User: What surface of the target does this nanobody cover?

Expert: The target is a helicase from Eubacteriales, possibly just one domain of it. The nanobody covers mostly loops, with charged side chains at one side and a hydrophobic patch beside exposed backbone at the other. Structures here are computed rather than measured, as is every verdict on whether an edit strengthens, weakens or maintains binding.

User: Here are the sequences, numbered sequentially along each chain.

Target: MRGIVIDPGAKPELYRLPDTLQELQRFMGGYAQRCPIDNKFAALFYLPQAGQSLPTRHYNGRWFYGRLCLVGWRNARMTDLPMPLAEELLQKFTPVEVTP

Starting nanobody: QVQLQESGGGLVQSGGSLRLSCAASRNILSLLVVGWYRQAPGNQRELVASIYRDGNTGYVDSVKGRFTISRDIAENTVYLQMNSLNPEDTAVYYCKGIRRRGPRLDEYWGKGTQVTVSS

The first candidate changes the binder's Tyr59 to Val and Arg100 to Met. How does it fare?

Expert: It ranks lower than the start, our initial reference, and has no reliable binding pose. Tyr59 in CDR2 only grazes the target, but Arg100 in CDR3 forms salt bridges with target Asp7 and Glu13. Uncharged methionine cannot replace them, which may explain the drop.

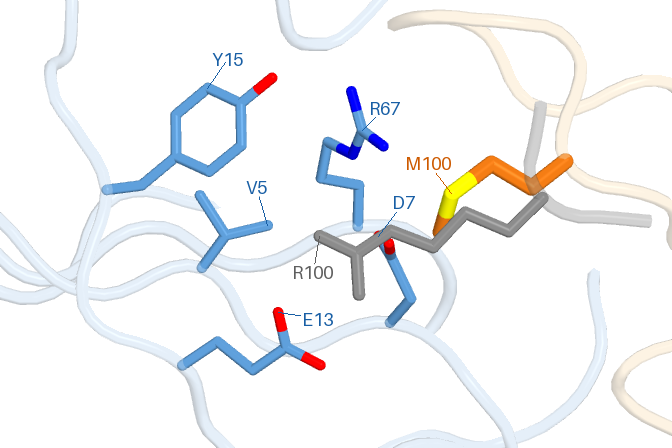
Arg100 to Met near target Asp7, Glu13 and Arg67, with the old side chain gray, the new one orange and target residues blue. Here and below, any dashes link polar atoms that lie close in one sampled model; some don't hold up in repeat predictions, and the text doesn't count them.

User: What about Ser50 to Arg with Arg100 to His?

Expert: The calculation disfavors this pair, and the pose is again uncertain. Histidine is short and mostly neutral, a poor substitute in those salt bridges. Arg50 also brings charge to a CDR2 site near target Leu54 and Val98, so either edit could be responsible.

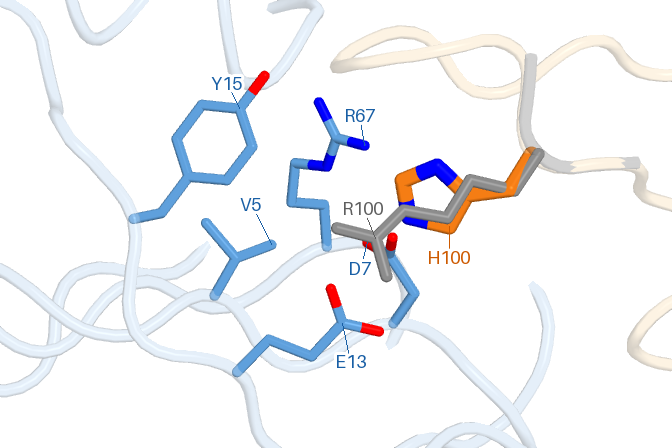
Arg100 to His, laid onto the reference pose, near target Asp7, Glu13 and Arg67.

User: And Val33 to Ala?

Expert: It ranks higher and becomes the reference. In CDR1, Val33 rests against target Leu54, which alanine only brushes, and binder Tyr37 loses its packing there too. These contacts don't explain the gain.

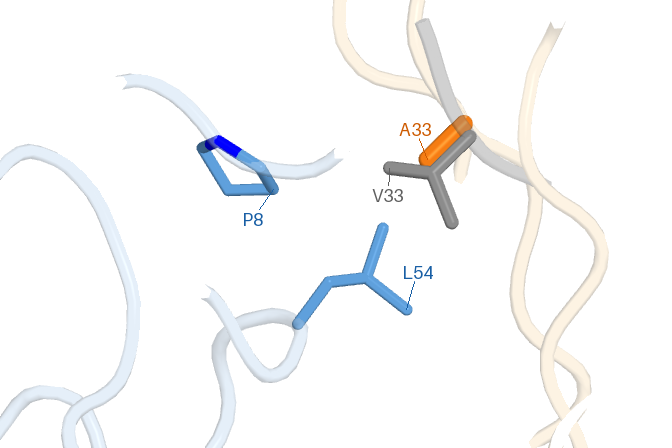
Val33 to Ala beside target Pro8 and Leu54.

User: Suppose Ala33 goes back to Val, with Leu105 to His.

Expert: That is predicted to be very harmful, and no dependable pose emerges. The start tolerates valine, so suspicion falls on histidine. In CDR3, Leu105 lies against target Asp7 and Arg67, where a polar ring may fit badly.

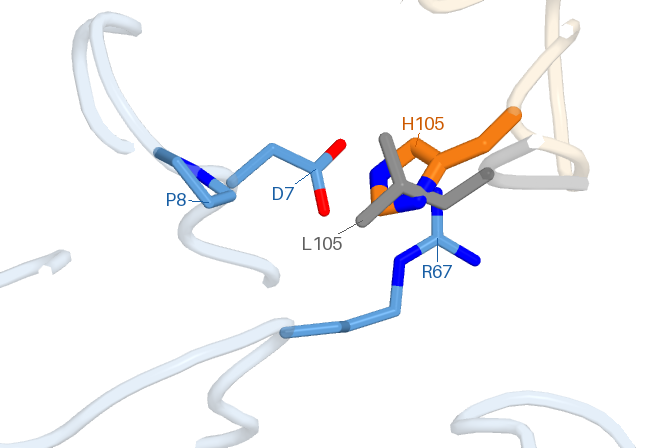
Leu105 to His near target Asp7, Pro8 and Arg67.

User: How about Tyr52 to Trp and Glu107 to Leu?

Expert: The candidate ranks far lower, with its placement unresolved. Glu107 in CDR3 scarcely reaches target Ser53, whereas Tyr52 in CDR2 contacts Gly9, Val96 and Val98 and hydrogen-bonds to the Pro55 backbone. Disturbing Tyr52 seems the likelier cause.

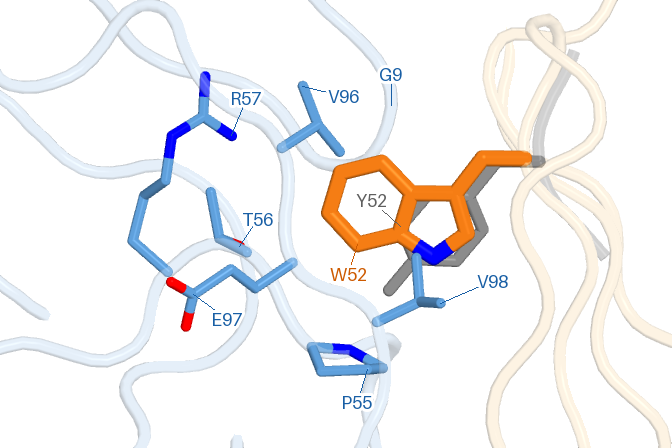
Tyr52 to Trp among target Gly9, Pro55, Val96 and Val98.

User: What does Leu32 to Asn do?

Expert: It is strongly disfavored, leaving no trustworthy pose. Leu32 in CDR1 only skims the target loop from Asp7 to Ala10, so its contacts hardly account for so large an effect.

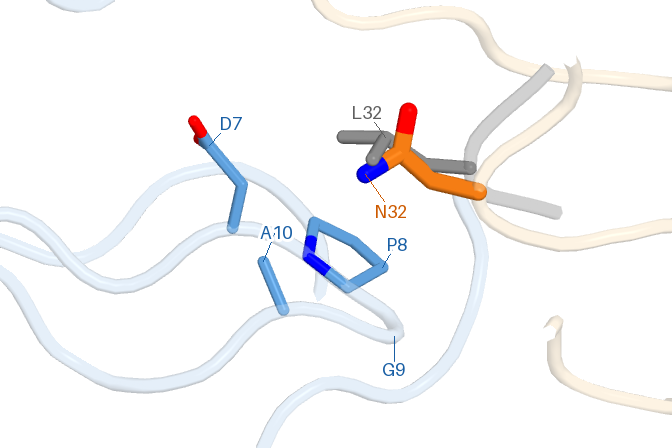
Leu32 to Asn beside target Asp7, Pro8, Gly9 and Ala10.

User: And Thr57 to Arg?

Expert: This is predicted to be harmless, but no better, so the reference stays. Either side chain at this CDR2 position only grazes target Val98 and Thr99, although binder Leu32 now settles against Ala10.

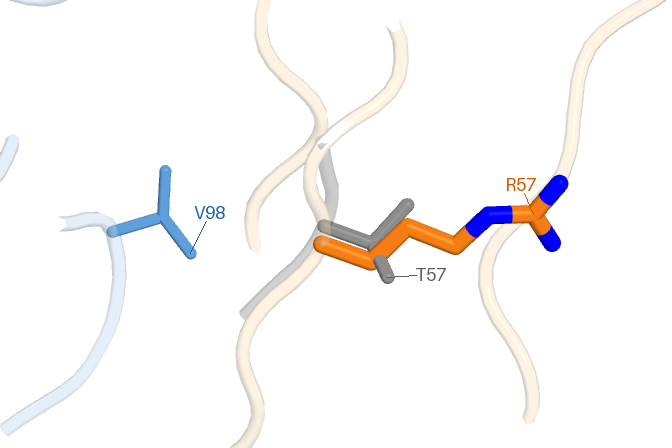
Thr57 to Arg near target Val98.

User: What happens with Val34 to Asp and Arg100 to Asn?

Expert: The ranking falls steeply, and the pose becomes unreliable. Asparagine gives up the salt bridges to target Asp7 and Glu13. Val34 in CDR1 has little target contact, but a charge there could unsettle the nanobody's own core.

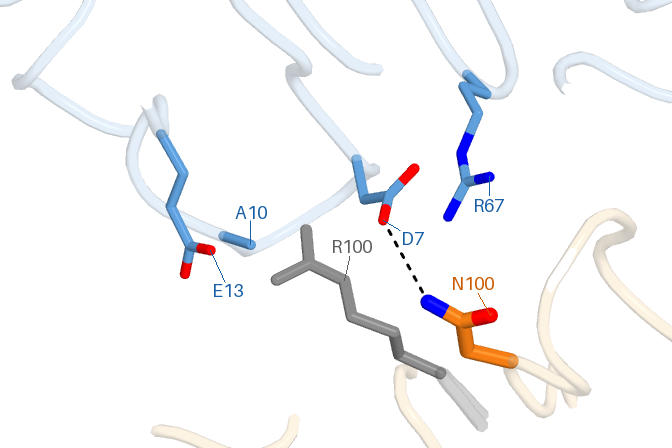
Arg100 to Asn near target Asp7, Glu13 and Arg67.

User: What about Leu32 to Asn together with Ser50 to Trp?

Expert: The calculation strongly favors it, making it the new reference. Tryptophan reaches target Pro55 and Trp63, ring surfaces that serine leaves unused. Binder Tyr37 regains Leu54, and Tyr52 trades Val98 for packing against Pro8 and Pro55. Asn32 makes only glancing contact and ranks far lower alone, so Trp50 appears to drive the gain.

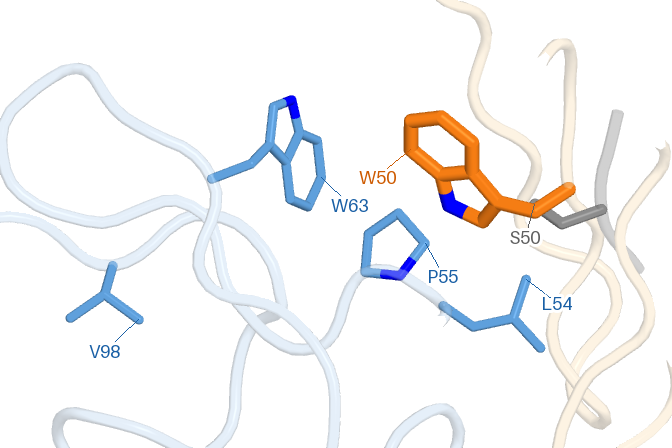
Ser50 to Trp near target Leu54, Pro55 and Trp63.

User: From there, Asn32 to Gln and Leu105 to Tyr?

Expert: These rank much lower. The longer Gln32 reaches target Gly9, while Tyr105 keeps Asp7 but exchanges Arg67 for Pro8. The ring may crowd that loop, though the two edits aren't separated.

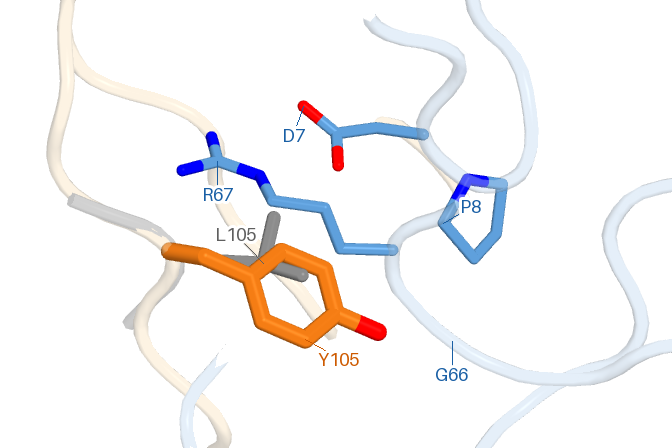
Leu105 to Tyr near target Asp7, Pro8 and Arg67.

User: And Ile98 to Leu with Pro103 to Asp?

Expert: This CDR3 pair is predicted to be helpful, and both edits join the reference. Leu98 retains isoleucine's contacts with target Pro8 and Leu54. Asp103 keeps the backbone hydrogen bond to Arg67, adds a hydrogen bond to Tyr15, and lies against Tyr15 and Phe27. Binder Asn32 and Arg45 also gain hydrogen bonds, to Pro8 and Gln52 respectively. Aspartate's new contacts are a plausible reason, but neither edit is isolated.

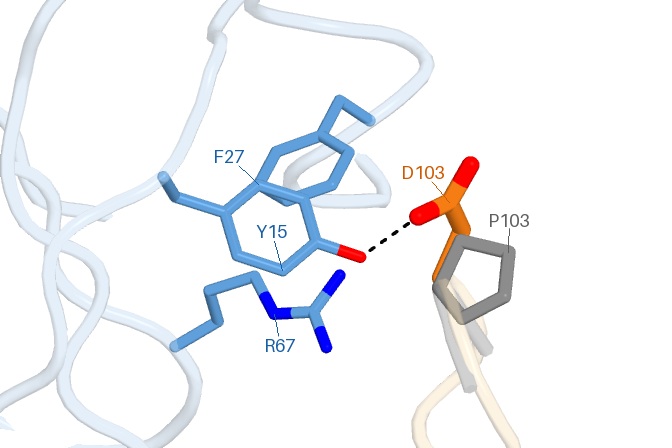
Pro103 to Asp beside target Tyr15, Phe27 and Arg67.

User: What about Gly35 to Leu and Leu98 to Met?

Expert: They are heavily disfavored, with no credible pose. Gly35 in CDR1 sits near target Leu54, where a side chain may not fit. Flexible methionine could also hold Pro8 and Leu54 less snugly than leucine.

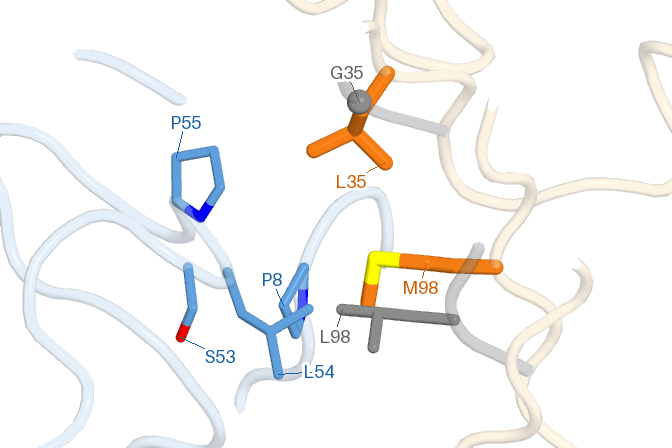
Leu98 to Met and Gly35 to Leu around target Pro8 and Leu54.

User: And Gly35 to Tyr with Tyr52 to Ile?

Expert: This candidate ranks far lower and cannot be placed with confidence. It puts even more bulk near target Leu54, while removing the ring and hydroxyl with which Tyr52 engages Pro8 and Pro55.

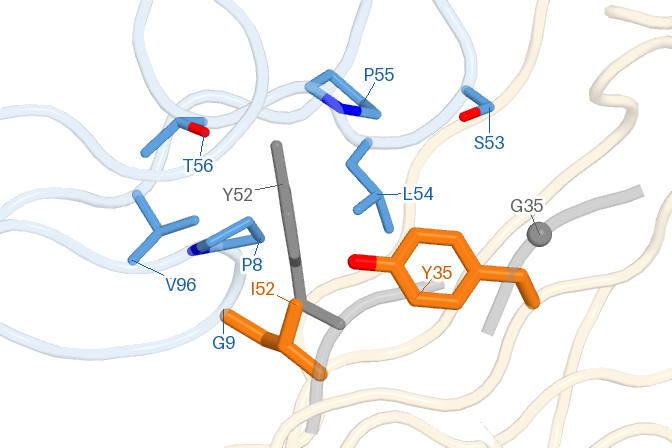
Tyr52 to Ile and Gly35 to Tyr near target Pro8, Leu54 and Pro55.

User: How does Arg104 to Lys compare?

Expert: It ranks about level, so Arg104 stays. Both side chains carry positive charge, and at this CDR3 position neither does more than brush target Arg67.

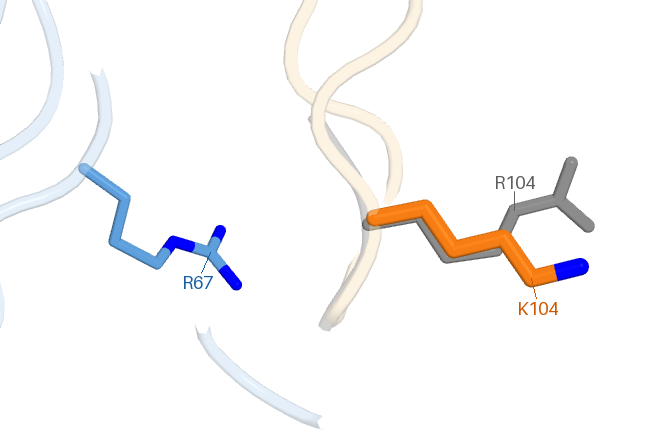
Arg104 to Lys near target Arg67.

User: And Leu105 to Phe?

Expert: The prediction is that it does serious harm. Like tyrosine, phenylalanine keeps target Asp7 and adds Pro8. Every candidate with a ring here ranks far lower, suggesting that the site suits leucine's shape and that extra contact means crowding.

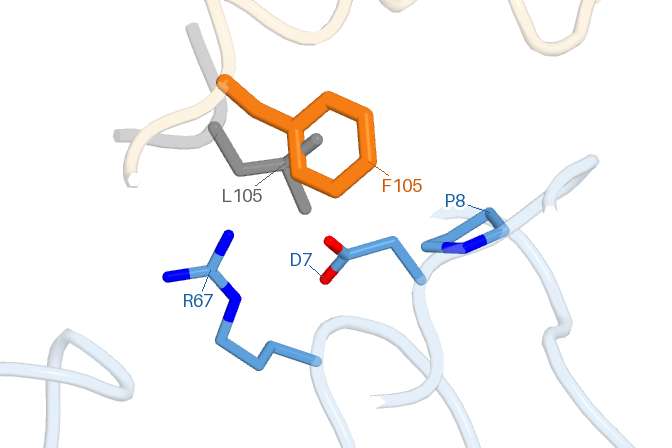
Leu105 to Phe near target Asp7, Pro8 and Arg67.

User: What does Tyr52 to Ile do by itself?

Expert: It is sharply disfavored. Isoleucine keeps target Gly9 and Val96 and picks up Val98, but loses Pro8, Pro55 and the backbone hydrogen bond. Hydrophobicity alone seems insufficient. A pose survives, implicating Tyr35 in its earlier loss.

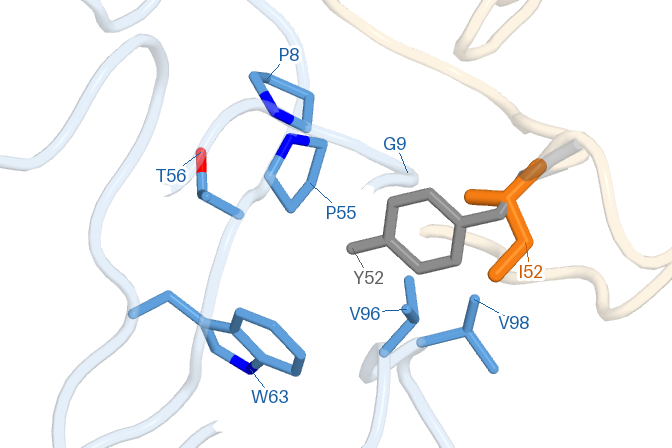
Tyr52 to Ile among target Pro8, Gly9, Pro55, Val96 and Val98.

User: How about Trp50 to Phe and Leu105 to Thr?

Expert: Together they rank lower. Phe50 still meets target Pro55 and Trp63, but Thr105 pulls away from Asp7. Binder Asn32 and Tyr52 lose their hold on Pro8, despite new contacts elsewhere. Either smaller side chain may loosen the fit.

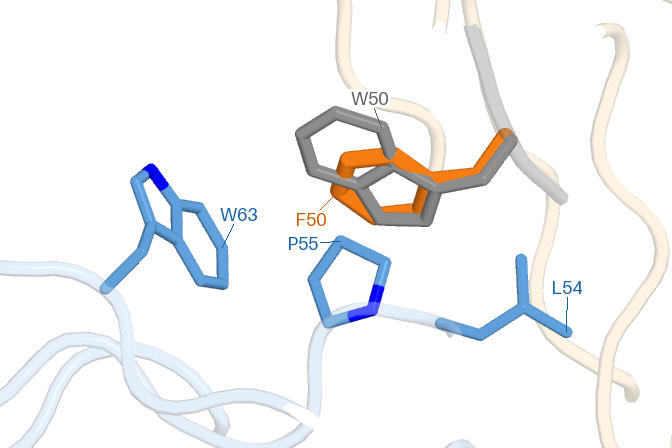
Trp50 to Phe near target Leu54, Pro55 and Trp63.

User: And Tyr52 to Phe with Asp103 to Ser?

Expert: The calculation disfavors them. Phe52 preserves the packing but cannot hydrogen-bond to the target's Pro55 backbone. Ser103 keeps Phe27 and Arg67 but loses Tyr15. Either missing hydrogen bond could explain the decline.

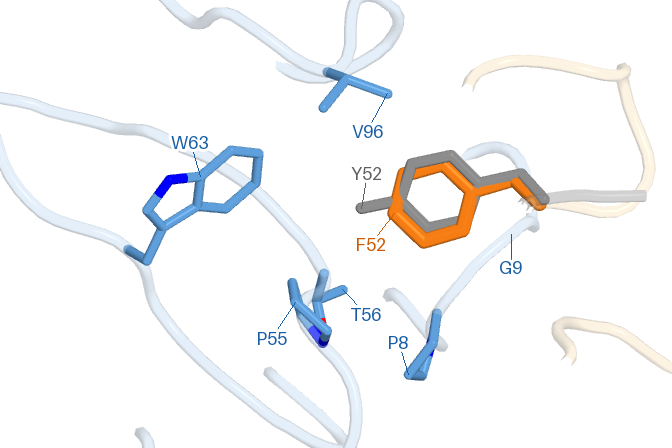
Tyr52 to Phe among target Pro8, Gly9, Pro55 and Val96.

User: Which design comes out on top?

Expert: The one carrying Leu32 to Asn, Val33 to Ala, Ser50 to Trp, Ile98 to Leu and Pro103 to Asp. It ranks far above the start, with a confidently predicted interface.

Final sequence: QVQLQESGGGLVQSGGSLRLSCAASRNILSLNAVGWYRQAPGNQRELVAWIYRDGNTGYVDSVKGRFTISRDIAENTVYLQMNSLNPEDTAVYYCKGLRRRGDRLDEYWGKGTQVTVSS

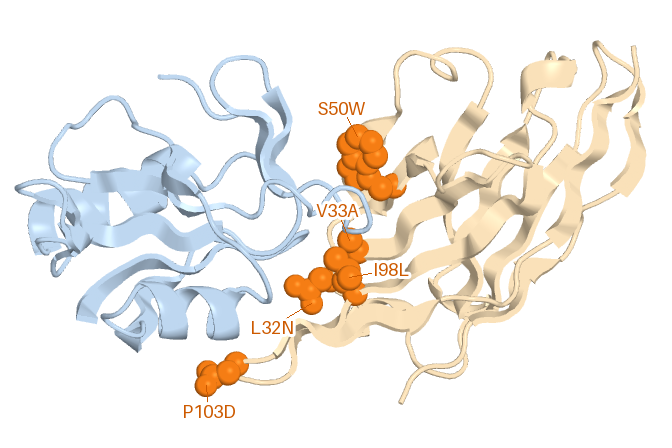
The final complex, with the target pale blue, the binder pale orange and side chains that differ from the start as orange spheres.

User: So what does this target want from a binder?

Expert: The predictions favor two aromatics around target Pro55: tryptophan at binder position 50, reaching Trp63, and tyrosine at 52, supplying both a ring and a hydrogen bond. In CDR3 they favor an aliphatic residue at 98 against Pro8 and Leu54, arginine at 100 for Asp7 and Glu13, aspartate at 103 for Tyr15, and leucine at 105. Support for 98, 100 and 103 comes only from paired edits.

Binder Tyr37, Arg45 and Lys96 hydrogen-bond to target Gln52 and Leu47 meets Pro55, though none is varied. Asn32 bonds to the Pro8 backbone but is tolerated only alongside Trp50. Alanine is preferred at 33, while 57 and 104 accept the substitutions tried. The calculation argues against rings at 105, replacing Tyr52 and, less certainly, adding bulk at 35 or removing the charge at 100.